# Editing a nanobody against 2-aminomuconate deaminase

Target, 2-aminomuconate deaminase: MTSSNLQRELINPAGSEILYDNYHFSQGVKVGSSIWVSGQVGLNNNFQPADGIVAQTRIAFQSIESILKEAGATMADIVELTSFHIDLHGEIEAFSAVKDEYVARNYPAWTAVGVTQLAVPGLLVEIRAVAVLGSGKE

Starting nanobody, numbered sequentially along its chain: EVQLVESGGGLVQPGRSLTLSCAASGFLSEMNVVGWYRQAPGKQRELVAAINKGRASYADSVKGRFTISRDNAKNSIYLQMNSLRPEDTALYYCAAMELDFPYITAYWGQGTQVTVSS

Predicted starting complex, target first:
Amino acid sequence: MTSSNLQRELINPAGSEILYDNYHFSQGVKVGSSIWVSGQVGLNNNFQPADGIVAQTRIAFQSIESILKEAGATMADIVELTSFHIDLHGEIEAFSAVKDEYVARNYPAWTAVGVTQLAVPGLLVEIRAVAVLGSGKE
Amino acid sequence: EVQLVESGGGLVQPGRSLTLSCAASGFLSEMNVVGWYRQAPGKQRELVAAINKGRASYADSVKGRFTISRDNAKNSIYLQMNSLRPEDTALYYCAAMELDFPYITAYWGQGTQVTVSS
């Protein structure tokens, strides 16, 4: 029986295997109690950007939540968020309102930066998260 | 471009089986991923099963009960659904996907209804 708990666990919820197998990254990686969530974006079920910052932000957070659930964690376990914005100054207020729906209290570290491009034209925001299992208890 | 047409849906009793078929017009063998999705009323479309690089994968709710297969010679995708449950009731869509990093182009059928009730 191996006792190594530092082996990485790859988190790829059902339906995300296409990215792992073809674009060579995981949706999340867990080592011990630490969980790294790859940047999530607002693509709809046809893999096209949803219309507008509110819809895209909601999809991205829902994806983070799904990945964390697969890893045995919750949104409350997020210790760090990084958000990448095409129009940071113009859209940060609407983004933040959606963020408050998903991250309501006991707030994590947060970095928000403007960028010139995201992977698919029409994407407005990308959100990366780091979580520590059980850290959301108050 | 590929066009997809599903068939084989219907009303069935719990515990019974159905086979869904998806006929493609176009070169299915050139699609990187083929699969089946479903959408229940009031819910988002969700993955049921997919074949990616010859490997099948399944949603947890259907593992052990459903089997996906493809037949490139017949340009067709199949979903064998055994031990059907009322929660399997949904509109089932066939899908094929073409990958061109960083893009995914998805082609969808119009759907076939599966209703599981006694």

Every structure and outcome here is computed, and nothing is measured.

## 1. p.Ala106Pro

With p.Ala106Pro in CDR3, the mutant ranks better than the starting nanobody. Alanine only grazes target Phe47, whereas proline rests against both Asn46 and Phe47 in that target loop. Its ring probably supplies more nonpolar surface and may stiffen the end of CDR3. The edit is kept.

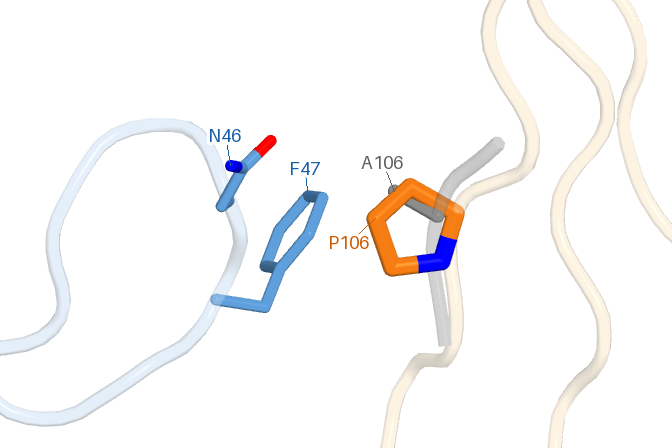
p.Ala106Pro beside target Asn46 and Phe47, with the old side chain gray, the new one orange and target residues blue. These views use one predicted model apiece and draw its polar contacts as dashes; only those that persist from model to model count as bonds in the text.

## 2. p.Leu99Ala and p.Pro102Phe

The CDR3 edits p.Leu99Ala and p.Pro102Phe send computed binding sharply down. In the best design so far, binder Leu99 lies against target Ile18, Asn22 and Tyr23, and binder Pro102 meets target Ala119. The mutant cannot be placed reliably, so its contacts are unknown. Lost hydrophobic bulk at 99 or a bulky replacement for the rigid proline could each be responsible. Both edits are dropped.

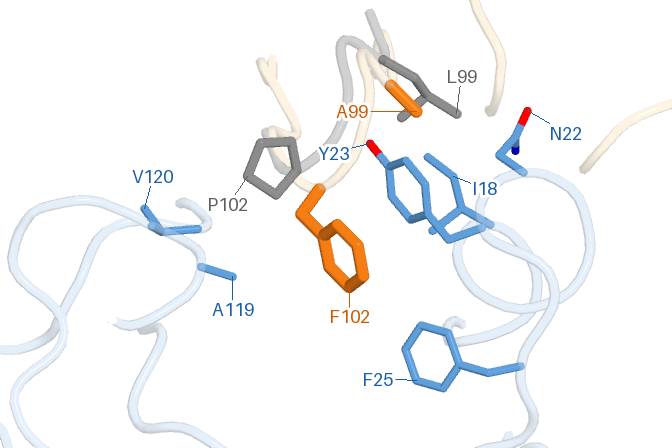
p.Leu99Ala and p.Pro102Phe with target Ile18, Asn22, Tyr23, Phe25, Ala119 and Val120.

## 3. p.Leu99Ile and p.Asp100Arg

Combining p.Leu99Ile with p.Asp100Arg in CDR3 gives a mutant that ranks worse and is set aside. Isoleucine reaches the same target residues as leucine. Arginine, however, hardly meets target Tyr23, and the backbone hydrogen bond that binder Asp100 makes to it disappears. This suggests a shift of the loop at position 100, although neither edit is tested alone.

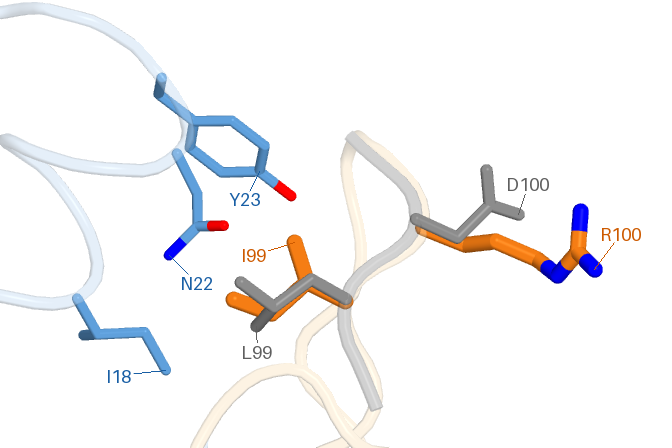
p.Leu99Ile and p.Asp100Arg near target Ile18, Asn22 and Tyr23.

## 4. p.Asn52Ser and p.Leu99Phe

The mutant carrying p.Asn52Ser in CDR2 and p.Leu99Phe in CDR3 comes out ahead in the prediction. Phenylalanine keeps leucine's contacts on the target helix and extends to target Leu19. Serine retains the hydrogen bond to target Asp21, gives up the one to Asn22 and touches Glu17. Binder Asn32 now hydrogen-bonds to target Asn22 and meets Ile18.

Meanwhile, binder Met97 leaves target Ile18, and binder Asp100 and Phe101 lose their backbone bonds to target Tyr23. Fuller coverage of the helix may outweigh these losses, but the credit belongs to the pair, and both edits carry forward.

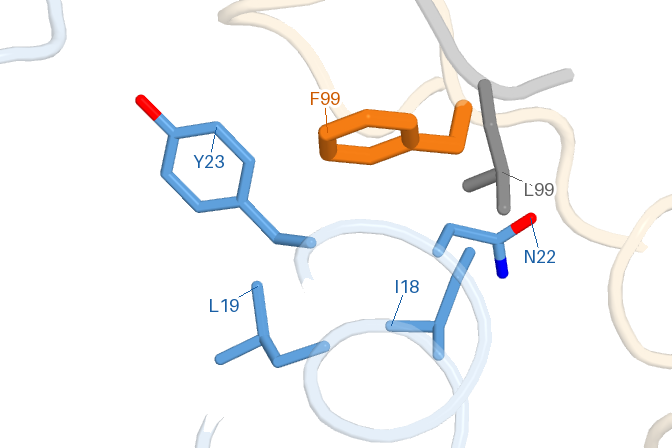
p.Leu99Phe with target Ile18, Leu19, Asn22 and Tyr23.

## 5. p.Asn32Leu and p.Pro106His

Together, p.Asn32Leu in CDR1 and p.Pro106His in CDR3 rank far worse and are discarded. No dependable binding position emerges. Leucine's side chain cannot replace the hydrogen bond from binder Asn32 to target Asn22, and the larger, polar histidine may fit poorly where proline meets target Asn46 and Phe47. Either could contribute.

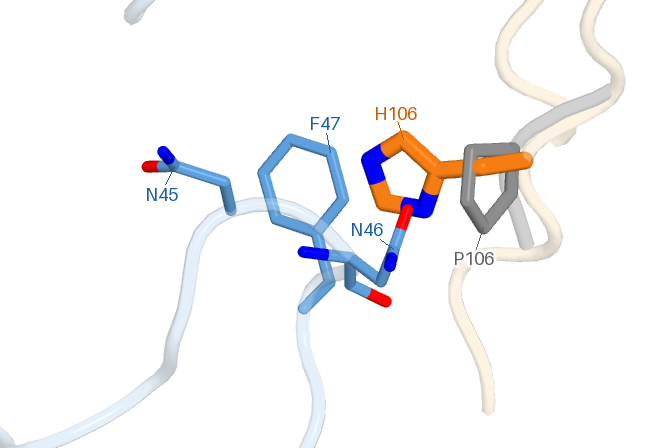
p.Pro106His, overlaid on the earlier design's pose, beside target Asn45, Asn46 and Phe47.

## 6. p.Ala59Ile and p.Pro102Glu

Computed binding goes down steeply with p.Ala59Ile in CDR2 and p.Pro102Glu in CDR3, so neither stays. Binder position 59 only skims target Ala14 with either side chain. Binder Pro102 by now sits against target Ala119 and Val120, which glutamate scarcely reaches, and binder Tyr103 also loses Val120. A charge beside this nonpolar loop is the likelier cause. New hydrogen bonds, from binder Arg45 to target Asn46 and from the binder's Phe101 backbone to target Tyr23, do not compensate.

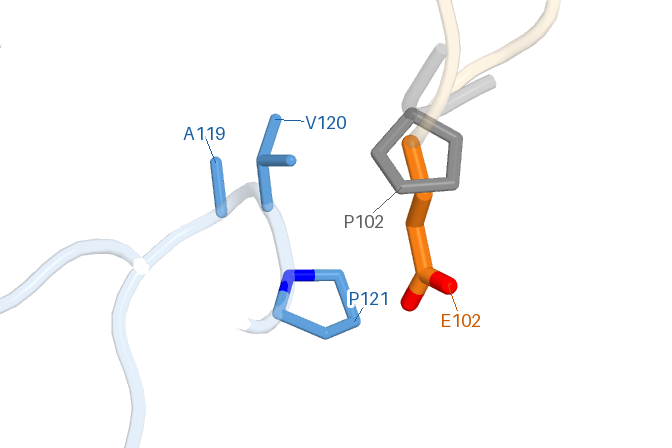
p.Pro102Glu next to target Ala119, Val120 and Pro121.

## 7. p.Phe99Ile and p.Pro106Ala

With p.Phe99Ile and p.Pro106Ala, both in CDR3, the mutant ranks about level with the best design so far. Isoleucine holds target Ile18, Asn22 and Tyr23 but misses Leu19, while alanine loses target Phe47 and only brushes Asn46. Binder Pro102 shifts from target Ala119 and Val120 to Pro121. The contacts do not explain why undoing an earlier gain costs so little. The binder keeps Phe99 and Pro106.

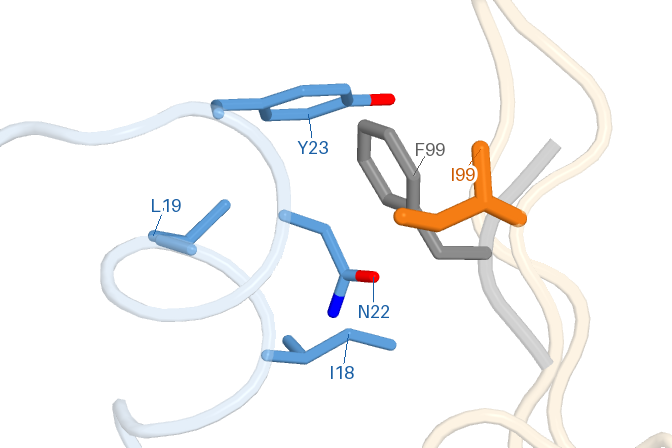
p.Phe99Ile alongside target Ile18, Leu19, Asn22 and Tyr23.

## 8. p.Val33Trp and p.Met97Trp

Introducing p.Val33Trp in CDR1 and p.Met97Trp in CDR3 leaves the mutant far behind in the prediction. Before the edits, binder Val33 touches target Ile18 and binder Met97 touches target Phe47. Afterward, the complex is too uncertain to read. Two large indole rings plausibly overfill space that suits smaller hydrophobic side chains. Neither is retained.

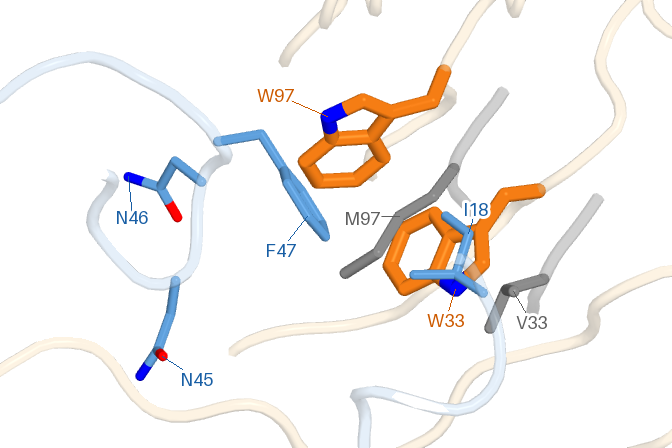
p.Met97Trp and p.Val33Trp with target Ile18, Asn45, Asn46 and Phe47.

## 9. p.Ser52Asn and p.Tyr103Ser

Pairing the CDR2 reversion p.Ser52Asn with p.Tyr103Ser in CDR3 ranks far worse, and the pair is rejected. Asparagine hydrogen-bonds to target Asp21 and Asn22, as in the starting nanobody. Binder Ser103 makes a backbone bond to target Tyr23 but loses tyrosine's hold on target Val120 and Pro121. Binder Asn32 and Ile104 also lose some packing on the helix. Since earlier designs tolerate Asn52, the missing aromatic ring is the stronger suspect.

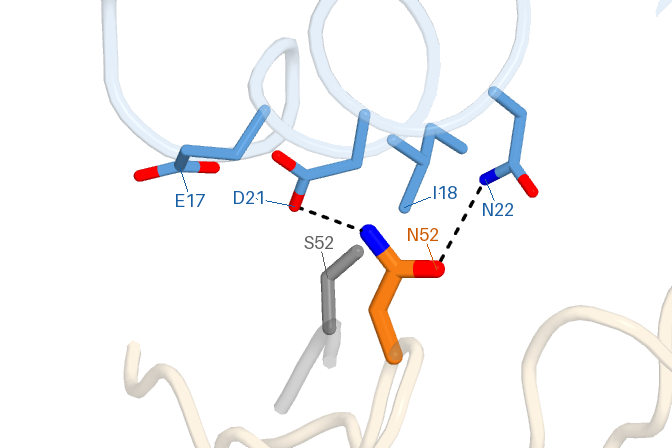
p.Ser52Asn among target Glu17, Ile18, Asp21 and Asn22.

## 10. p.Ser57Ile and p.Tyr58Phe

Computed binding goes up with the CDR2 edits p.Ser57Ile and p.Tyr58Phe, and both join the best design so far. Binder Ser57 touches target Ala14 and hydrogen-bonds to Glu17; isoleucine instead leans on Glu17, perhaps along its carbon stem. Either ring at binder position 58 makes only glancing contact with target Ala14.

Elsewhere, binder Ser52 gains a hydrogen bond to target Asn22, the binder's Asp100 backbone bonds to target Tyr23 again, and binder Arg55 replaces Ser52 against target Glu17. Binder Asn32 and Leu47 lose target Ile18 and Ala14, respectively. The benefit may come from this resettling, and cannot be assigned to one edit.

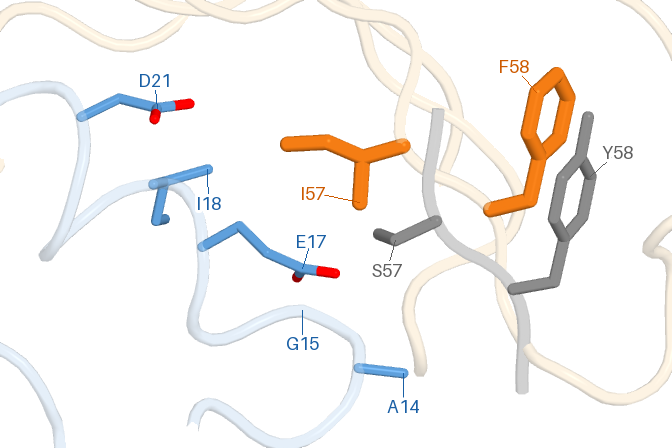
p.Ser57Ile and p.Tyr58Phe near target Ala14, Gly15, Glu17, Ile18 and Asp21.

## 11. p.Pro102Leu

On its own, p.Pro102Leu in CDR3 ranks worse and is not kept. Proline's close fit against target Ala119 and Val120 becomes marginal with leucine, and neighboring binder Phe101 stops resting on target Tyr23. Hydrophobicity alone seems insufficient here: proline probably holds the loop in a shape that serves its neighbor too.

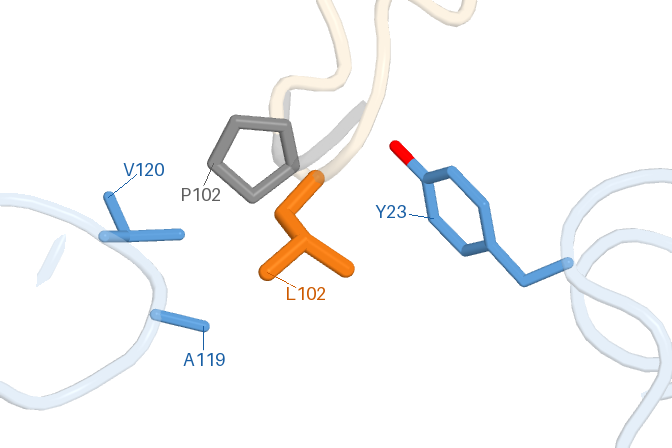
p.Pro102Leu with target Tyr23, Ala119 and Val120.

## 12. p.Val33His and p.Tyr103Trp

A mutant with p.Val33His in CDR1 and p.Tyr103Trp in CDR3 comes out far behind in the prediction. Histidine still meets target Ile18, but brings a polar ring to a hydrophobic partner. Tryptophan keeps the backbone bond to target Tyr23 and the contact with Pro121, yet loses Val120. Binder Ser52 loses its bond to target Asn22, while binder Lys53 gains one to the backbone of target Asp21. These modest changes only partly explain so large a drop. Both edits are left out.

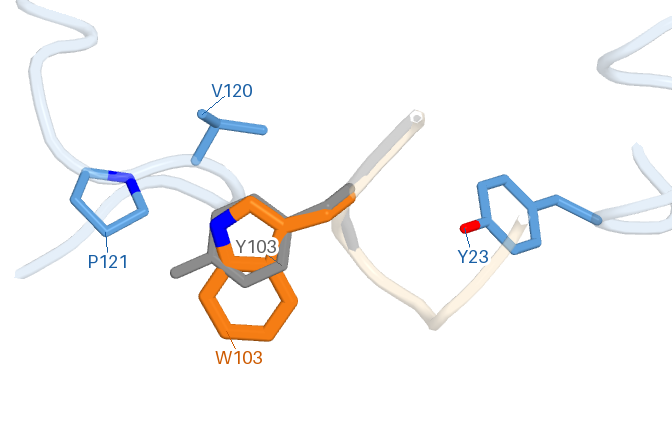
p.Tyr103Trp beside target Tyr23, Val120 and Pro121.

## 13. p.Phe99Thr

The single CDR3 edit p.Phe99Thr brings computed binding down. Threonine still touches target Asn22 and Tyr23 and adds a hydrogen bond to Asn22, but no longer reaches Ile18. Binder Asn32 loses its own bond to target Asn22, and binder Lys53 leaves target Asp21. Covering Ile18 appears to be worth more than the new polar contact. Phenylalanine stays.

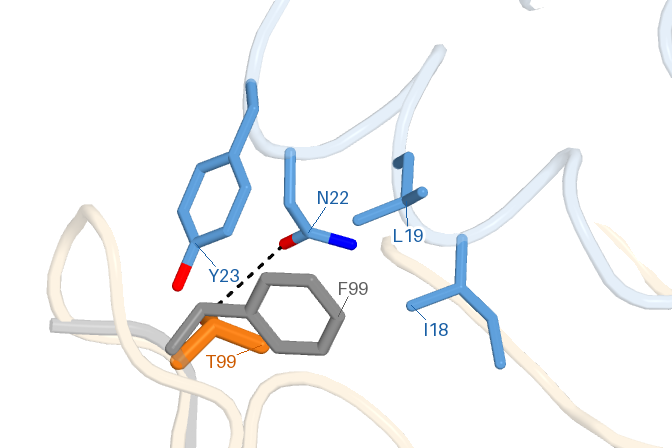
p.Phe99Thr near target Ile18, Leu19, Asn22 and Tyr23.

## 14. p.Phe101Tyr

After p.Phe101Tyr in CDR3, computed binding is essentially unchanged. Both residues lie against target Tyr23 and hydrogen-bond to it through their backbone, so the added hydroxyl seems to find no partner. The edit is not adopted.

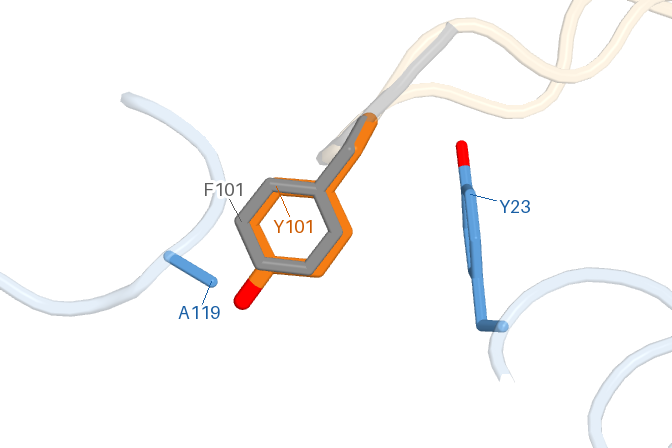
p.Phe101Tyr next to target Tyr23 and Ala119.

## 15. p.Pro102Asn

The CDR3 mutant p.Pro102Asn ranks worse, so proline remains. Asparagine keeps target Ala119 but loses Val120, and binder Phe101 loses both its packing and its backbone bond with target Tyr23. As with leucine, the effect spreads next door, which supports a role for proline in shaping the loop.

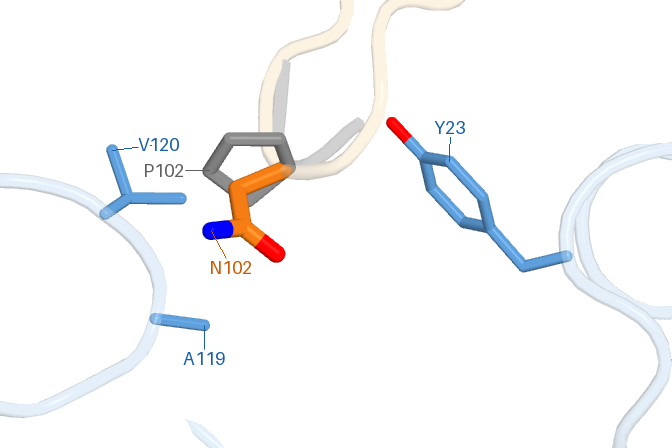
p.Pro102Asn with target Tyr23, Ala119 and Val120.

## The resulting design

The overall best is mutant 10, which carries p.Asn52Ser, p.Ser57Ile, p.Tyr58Phe, p.Leu99Phe and p.Ala106Pro. It ranks far better than the starting nanobody, and its interface is predicted with confidence.

Final sequence: EVQLVESGGGLVQPGRSLTLSCAASGFLSEMNVVGWYRQAPGKQRELVAAISKGRAIFADSVKGRFTISRDNAKNSIYLQMNSLRPEDTALYYCAAMEFDFPYITPYWGQGTQVTVSS

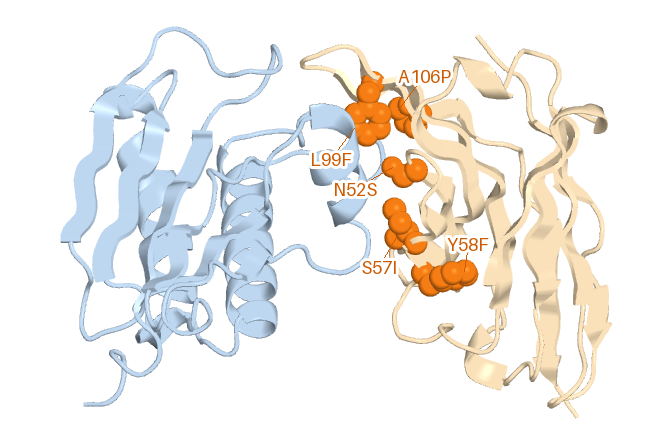
The whole final complex, with the target pale blue, the binder pale orange and side chains that differ from the start as orange spheres.

## What the predictions favor

Along the target helix from Glu17 to Tyr23, the predictions favor hydrophobic cover bordered by polar partners. Target Ile18 suits the binder's compact Val33 and a sizable nonpolar residue at 99, where phenylalanine is retained and isoleucine appears tolerable. Binder Asn32 and Ser52 supply hydrogen bonds to target Asn22, Ser52 also bonds to target Asp21, and binder Arg55 forms a salt bridge with that aspartate. Binder Ile57 covers target Glu17, though its benefit is seen only together with Phe58.

In CDR3, the favored loop presents its backbone to target Tyr23 and has phenylalanine or tyrosine at 101. Binder Pro102 and Tyr103 fit the nonpolar target stretch from Ala119 to Pro121, while binder Met97, Ile104 and Pro106 gather around target Phe47.

The clearest things to avoid are replacing binder Pro102 and putting a small polar residue at 99. Paired edits also argue, less directly, against large rings at binder positions 33 and 97, leucine at 32, arginine at 100, histidine at 106, and shrinking or enlarging Tyr103.